The target is VapC, a toxin-antitoxin endonuclease that cleaves initiator tRNA. The binder was an antibody Fv, with residues numbered sequentially along each chain.

Target sequence: MKTSGDAAFLIDTYAWVEYFIGSKRGEKVKKIIEDENNTILTPECCLAEIKGWAIRENVDFEELYSITRKVSDIRCILTRDWLDAATIRSELRKTKKGFGMMDALIIAQQKRTACKVVSGDPHFEHLKDVIFI

Starting design: VH: EVQLVQSGAEVKKPGESLKISCKGSGYTFKIDSIAWVRQMPGKGLEWMGMISRLLGTPRYSPSFQGQVTISADKSITTAYLQWSSLKASDTAMYYCARTWFGILKPPPYWGQGTLVTVSS VL: DIVMTQTPLSSPVTLGQPASISCRSSQSVRLGLGIDLVSWLQQRPGQPPRLLIYKGNKRYSGVPDRFSGSGAGTDFTLKISRVEAEDVGVYYCMQNLRYPLTFGGGTKVEIK

This is the structural model for those sequences.
């Protein structure tokens, strides 16, 4: 895998959680986040999922949110992203059963911003422009 | 190589102030936290609190809230533990430890300890 | 606060024989599916603590394979399969799921 120091990365909820818990997969995310030449993006929808995880696990969300804001750009979701996600989901469900709207939304944002997605969610394995951790 | 080097042993009288330090070196300290742990003579370990490199805001165990101040310098290469008025019961070994941010990964790196002795 | 209760308080062991240390938490220390945030530390005489085991059963880098962690829920065990002279010291369990972090009271391992 080649990663340019000037590349842009969209970090999804799976990758953020692995990073927060300090797993081996999270160490891969850490290397990407801490390379000062990388541009780190967080989909706005992932903040809700991170908070949901923090509530379920009784983990301090404010600490996680503060770090996420300081090390990444939180990217707004446009109406266009939602509409593109519907098309993307419909196409991917032909070969990936259970491909959800939120995952499709991440791909829509990735395409609009011309970046790579960082995720360990099996739905993203073998997709173009994904760093599968 | 990650190292945590603490300031030297201190002998103090009750009522005096004290600030001890923990200086980190090695690769990068961009996203991690430094914790303080007390060990009273012949006793076990007690987590006192921690400070995050990025957040700058300390977090305390309830037992130590209001009893000590945890701080760090601008670069957060050095963390501090301080008392405004020492008590004899503050006699203990004090360790700093470096961890991933937060508490979800335990600290693999520990300082050598600073012995604080408070007696009349 | 989550209370961590360690037994035994002292474990004298003949060289080459196994040692087993128990730790019980007052409430669950589980994060997500199957991850128990219990760690084990070793403190040799006159030295700072050293991380041995994290996430209940994962050995930290450089830790010999004679050390193993096991358990689930609220009951956890550290085992040393064959105690060596260098294993003398005090062993602590700790939970790192909830603030404040809490430690067990310690178990002294010593050679008979």
């Amino acid at each position: 895998m080649k990663t340019s120091g000037d590349a842009a990365f969209l970090i999804d909820t799976y990758a953020w959680v692995e990073y927060f818990i300090g797993s081996k997969r999270g160490e891969k995310v850490k290397k990407i986040i801490e390379d000062e030449n990388n541009t780190i993006l967080t989909p706005e929808c992932c903040l809700a999922e991170i908070k949901g995880w923090a509530i379920r696990e009784n983990v301090d969300f404010e600490e996680l949110y503060s770090i996420t804001r300081k090390v990444s750009d939180i990217r707004c979701i446009l109406t266009r992203d939602w509409l593109d996600a519907a098309t993307i989901r419909s196409e991917l469900r032909k070969t990936k059963k259970g491909f959800g709207m939120m995952d499709a939304l991440i791909i829509a944002q990735q395409k609009r911003t011309a970046c790579k997605v960082v995720s360990g969610d099996p739905h993203f394995e073998h997709l173009k422009d994904v760093i599968f951790i | 190589e990650v190292q945590l080097v603490q300031s030297g042993a201190e002998v103090k009288k009750p009522g005096e102030s004290l600030k001890i330090s923990c200086k980190g070196s090695g690769y990068t300290f961009k996203i991690d936290s430094i914790a303080w742990v007390r060990q009273m003579p012949g006793k076990g370990l007690e987590w006192m609190g921690m400070i995050s490199r990025l957040l700058g805001t300390p977090r305390y165990s309830p037992s130590f809230q209001g009893q000590v101040t945890i701080s760090a310098d601008k670069s957060i290469t050095t963390a501090y533990l301080q008392w405004s008025s020492l008590k004899a019961s503050d006699t203990a070994m004090y360790y700093c430890a470096r961890t991933w941010f937060g508490i979800l990964k335990p600290p693999p790196y520990w300082g050598q300890g600073t012995l604080v002795t408070v007696s009349s | 606060d989550i209370v961590m209760t360690q037994t035994p308080l002292s474990s004298p062991v003949t060289l080459g024989q196994p040692a087993s240390i128990s730790c019980r938490s007052s409430q669950s220390v589980r994060l997500g599916l199957g991850i128990d945030l219990v760690s084990w530390l070793q403190q040799r005489p006159g030295q700072p603590p050293r991380l041995l085991i994290y996430k209940g059963n994962k050995r930290y880098s450089g830790v010999p394979d004679r050390f193993s962690g096991s358990g689930a829920g609220t009951d956890f065990t550290l085992k040393i399969s064959r105690v060596e002279a260098e294993d003398v010291g005090v062993y602590y369990c700790m939970q790192n799921l909830r603030y404040p972090l809490t430690f067990g009271g310690g178990t002294k391992v010593e050679i008979k």

The site was mostly helical, with hydrophobic residues such as Y19, F20, I21, W53 and I67 among charged ones such as E27, E57 and E63. Below, binder residues carry a VH or VL label, and unlabelled residues belong to the target. All structures and outcomes came from comparing computer predictions, and none was measured.

## Candidate 1: VH L54W

VH L54W enlarged a CDR-H2 leucine that grazed I67, K70 and V71. Predicted binding was impaired, so the starting design remained the template, the running best on which each candidate was built. The variant could not be placed reliably; perhaps tryptophan was too bulky beside this helix.

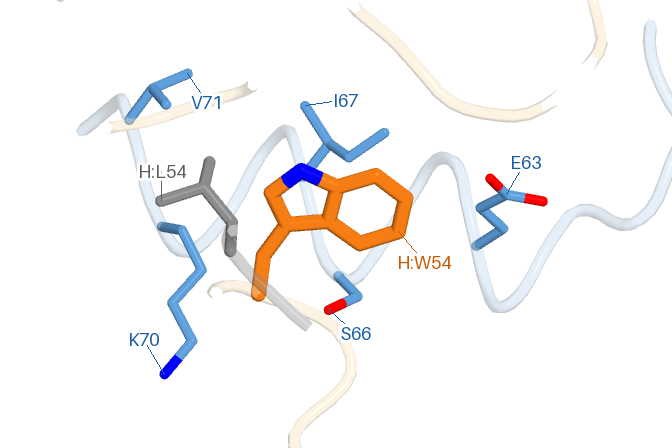
VH L54W near I67, K70 and V71, with the old side chain gray, the new one orange and target residues blue. Only one of the repeated predictions is pictured each time, with dashes for its possible hydrogen bonds; some don't hold up in repeat predictions, and the text doesn't count them.

## Candidate 2: VH F101Y

VH F101Y added a hydroxyl to a CDR-H3 ring nestled against Y19, F20, L64 and I67. With it, the Fv was predicted to bind more loosely, and the template stood. No dependable pose emerged, but burying a polar group among these residues was probably costly.

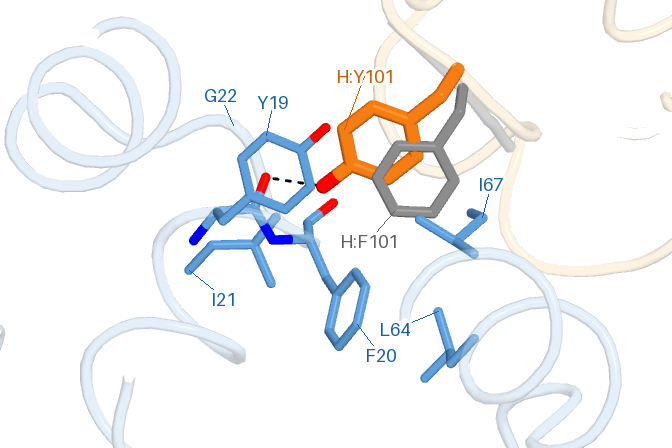
VH F101Y beside Y19, F20, L64 and I67.

## Candidate 3: VH I31E, VH K105H, VL I35F, VL Y99H

Of the four residues replaced, VH I31 touched Y19 and E34, VH K105 hydrogen-bonded to the G22 backbone and paired with E27, VL I35 brushed I21, and VL Y99 hydrogen-bonded to E63. Together the mutations weakened modelled binding and were dropped. The pose was uncertain. A lost salt bridge or an acid beside E34 could have hurt, but neither was tested separately here.

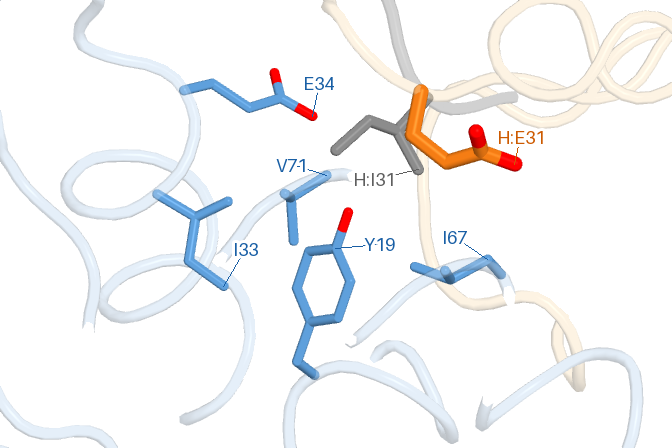
VH I31E near Y19, I33, E34 and V71.

## Candidate 4: VL K55P

VL K55P replaced a CDR-L2 lysine in marginal contact with I21, G22 and S23. In computed binding, the variant was impaired, and it was set aside. It yielded no trustworthy pose. Such faint contacts hardly explained the loss, although proline may have distorted the loop.

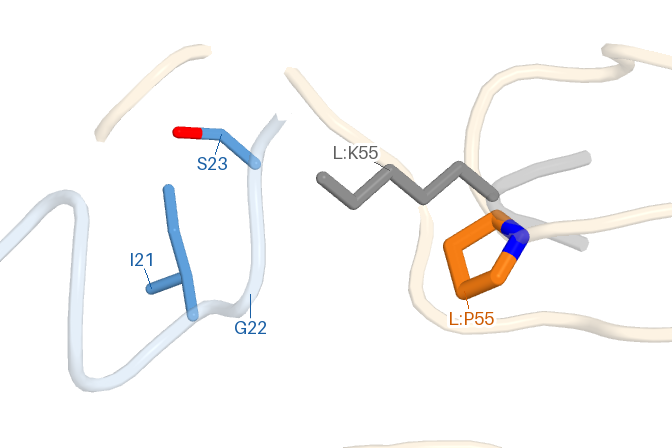
VL K55P laid onto the template's pose, near I21, G22 and S23.

## Candidate 5: VH L104F

VH L104F put an aromatic ring in place of a CDR-H3 leucine resting on I21. Once it was introduced, the Fv was expected to bind more tightly, and this became the template. Phenylalanine kept I21 and also reached V59, suggesting that it filled hydrophobic space that leucine had left open.

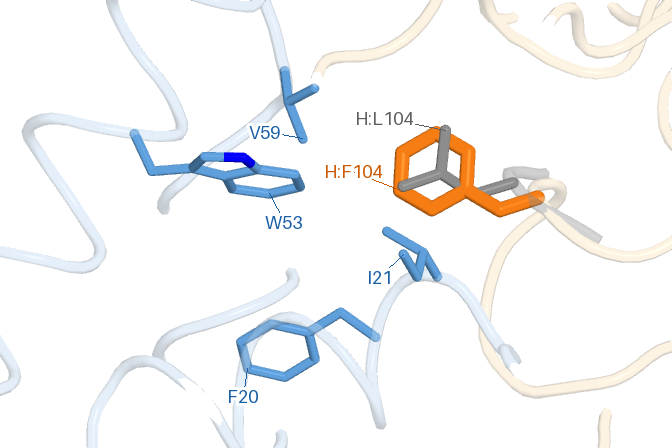
VH L104F with F20, I21, W53 and V59.

## Candidate 6: VH D32Y

VH D32Y changed a CDR-H1 aspartate that had no persistent target contact. The mutation left predicted binding about the same and was not kept. Tyrosine found no lasting partner either, which may explain the indifference, while VH K30 stopped packing against E36.

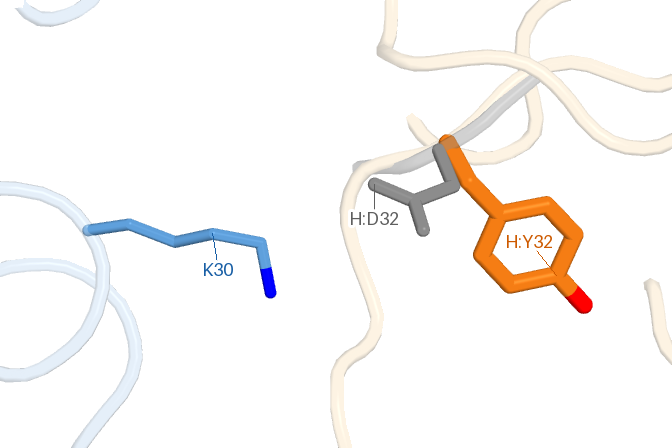
VH D32Y near the target's K30.

## Candidate 7: VH I31W, VH D32Y, VH G56D, VL G32M

In the template, VH I31 lay against E34 and V71, VH D32 and VH G56 had no regular partners, and the VL G32 backbone hydrogen-bonded to E57. Modelled binding was improved, and all four mutations entered the template.

VH W31 added I33 to its contacts, VH Y32 hydrogen-bonded to the target's K30, and VL M32 packed against I21, W53 and E57. VH D56 stayed unengaged. Elsewhere, VH L54 gained V71, while VH K30 lost its packing with E36, and VH W100 lost E27 and a hydrogen bond to the Y19 backbone. Extra hydrophobic burial plausibly outweighed these losses, though no single mutation could be credited.

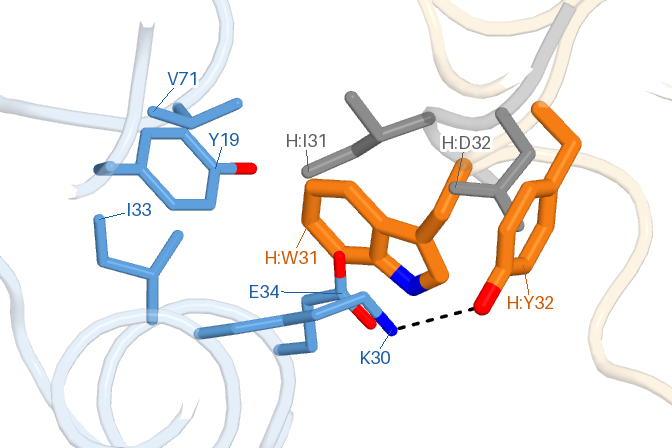
VH I31W and VH D32Y beside the target's K30, I33, E34 and V71.

## Candidate 8: VH F101Y

VH F101Y recurred on the updated template, where the phenylalanine touched Y19, F20 and I67. With tyrosine in place, the Fv again bound more loosely in the prediction, and phenylalanine stayed. The ring kept Y19 but left F20 and I67 for G22, E27 and the target's K30. CDR-H2 contacts also shifted, with VH D56 pairing with K70. The hydroxyl seemed to favor more polar surroundings at the expense of hydrophobic packing.

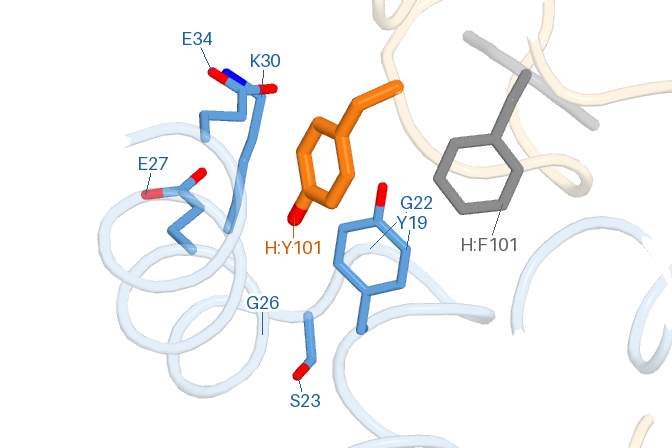
VH F101Y near the target's Y19, G22, E27 and K30, with the old binder laid onto the new pose.

## Candidate 9: VH L55Q

VH L55Q put an amide where a CDR-H2 leucine leaned on S66 and I67. It greatly weakened computed binding and was discarded. Glutamine lay against E63 instead, and despite new hydrogen bonds elsewhere, VH L54 lost K70 and VH W100 lost G22. The surface around I67 apparently needed a nonpolar partner.

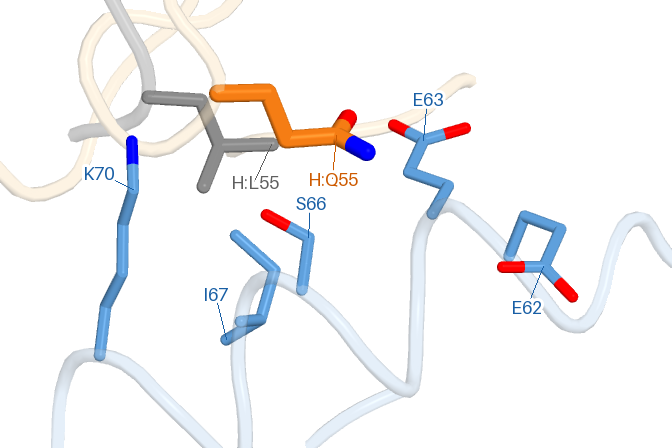
VH L55Q beside E63, S66 and I67.

## Candidate 10: VL L31S

VL L31S shortened a CDR-L1 residue that covered I21 and W53. Predicted binding was severely impaired, so leucine remained. No convincing pose was found, but a small, polar serine would be unlikely to shield that patch from water.

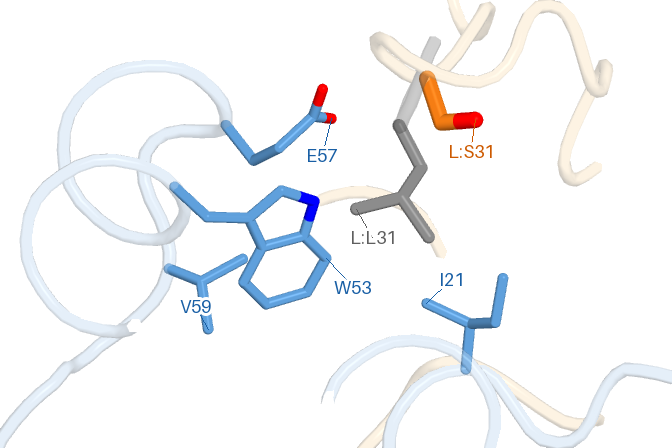
VL L31S near I21, W53 and E57.

## Candidate 11: VH W100G

VH W100G removed a CDR-H3 side chain spanning Y19, G22 and the target's K30. Without it, the Fv was expected to bind more loosely, and the template was retained. Glycine held no lasting contact, and VH F101 lost F20, so the indole probably both covered the target and positioned its neighbor.

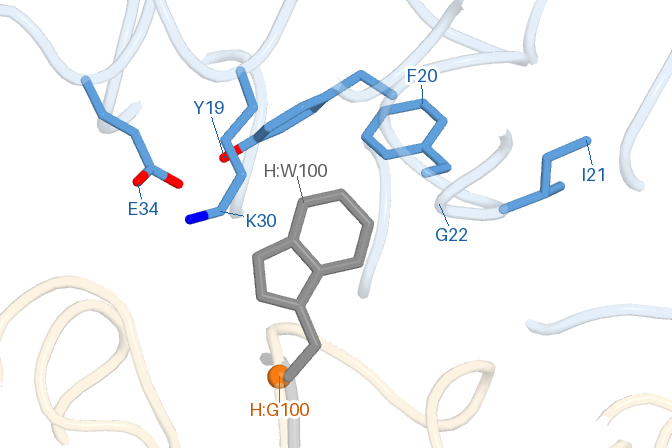
VH W100G with the target's Y19, F20, G22 and K30.

## Candidate 12: VH K105Y

VH K105Y replaced the CDR-H3 lysine that touched G22 and formed a salt bridge with E27. It sharply weakened modelled binding and was rejected. Tyrosine engaged nothing consistently, and CDR-H2 contacts rearranged. The positive charge likely mattered, since a neutral ring cannot form that ion pair.

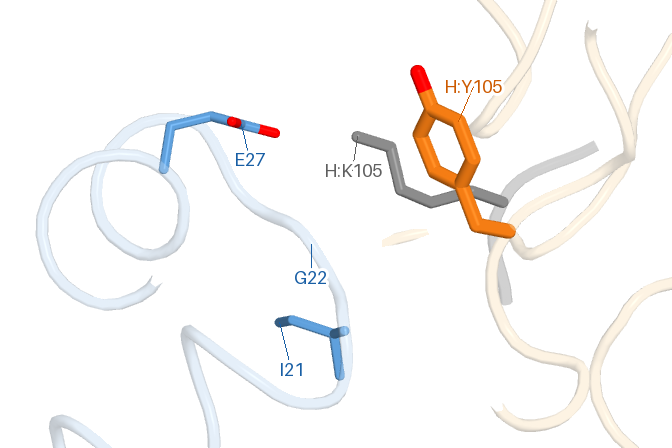
VH K105Y near G22 and E27.

## Candidate 13: VH Y32Q, VH W100Q, VL L31Y, VL Y99N

Beforehand, VH Y32 hydrogen-bonded to the target's K30, which VH W100 also touched along with Y19 and G22. VL L31 covered I21 and W53, and VL Y99 packed against and hydrogen-bonded to E63. In predicted binding, the variant was badly impaired, and nothing was carried forward. Its pose was unresolved. Losing three aromatic contacts may have contributed, but individual effects could not be separated.

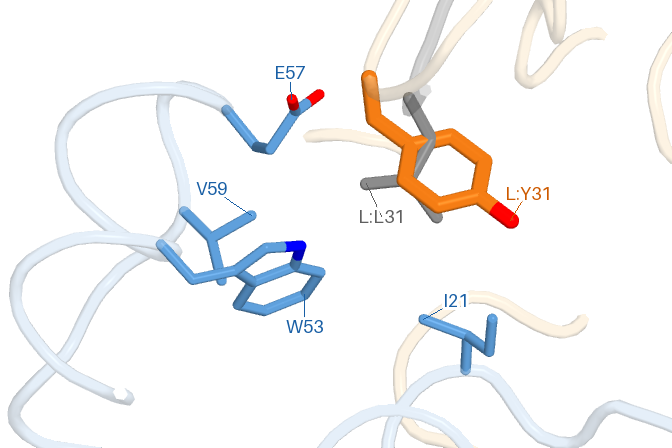
VL L31Y beside I21, W53, E57 and V59.

## Candidate 14: VH F104V

VH F104V shrank the CDR-H3 residue bridging I21 and V59. With valine, the Fv was computed to bind more loosely, and phenylalanine was kept. Valine, like the original leucine, touched only I21, supporting the idea that reaching V59 mattered.

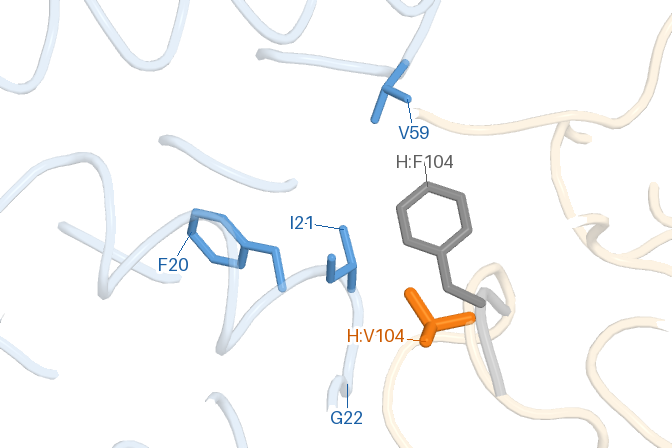
VH F104V near I21 and V59.

## Candidate 15: VL G34T

VL G34T changed a CDR-L1 glycine with no stable target contact. It strengthened predicted binding and joined the template. Threonine made no steady contact itself, but VL L31 now touched E57, and the VL M32 backbone hydrogen-bonded to that same residue. Being less flexible than glycine, threonine may have steadied the loop.

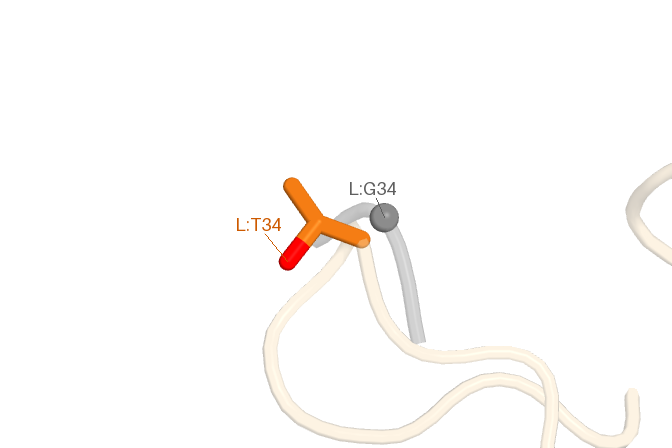
VL G34T, with no target residue close enough to be drawn.

## The resulting design

Candidate 15 was best overall, carrying VH I31W, VH D32Y, VH G56D, VH L104F, VL G32M and VL G34T. Its predicted binding was far better than the starting design's, with moderate confidence in the modelled interface.

Final design: VH: EVQLVQSGAEVKKPGESLKISCKGSGYTFKWYSIAWVRQMPGKGLEWMGMISRLLDTPRYSPSFQGQVTISADKSITTAYLQWSSLKASDTAMYYCARTWFGIFKPPPYWGQGTLVTVSS VL: DIVMTQTPLSSPVTLGQPASISCRSSQSVRLMLTIDLVSWLQQRPGQPPRLLIYKGNKRYSGVPDRFSGSGAGTDFTLKISRVEAEDVGVYYCMQNLRYPLTFGGGTKVEIK

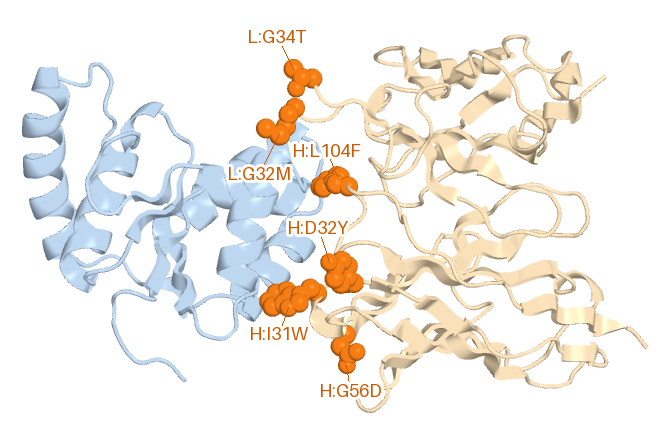
The final complex, with the target pale blue, the binder pale orange and side chains that differ from the start as orange spheres.

The predictions favored an aromatic CDR-H3, with VH W100 over Y19 and G22, VH F101 against F20 and I67, and VH F104 bridging I21 and V59. They also favored leucines at VH 54 and VH 55 along the I67 helix and at VL 31 over I21, a positive charge at VH 105 facing E27, and threonine over glycine at VL 34.

VH W31, VH Y32 and VL M32 extended the interface, though their benefit appeared only within a group of mutations. Polar contacts from VH K30 to E36, VH R59 to D60 and E63, VL R98 to the E57 and N58 backbones, and VL Y99 to E63 completed it, but were never tested singly.

The predictions argued most strongly against polar replacements for VH L55 or VL L31 and against losing the charge of VH K105. They also disfavored a hydroxyl on VH F101, small residues at VH 100 or VH 104, tryptophan at VH 54 and proline at VL 55.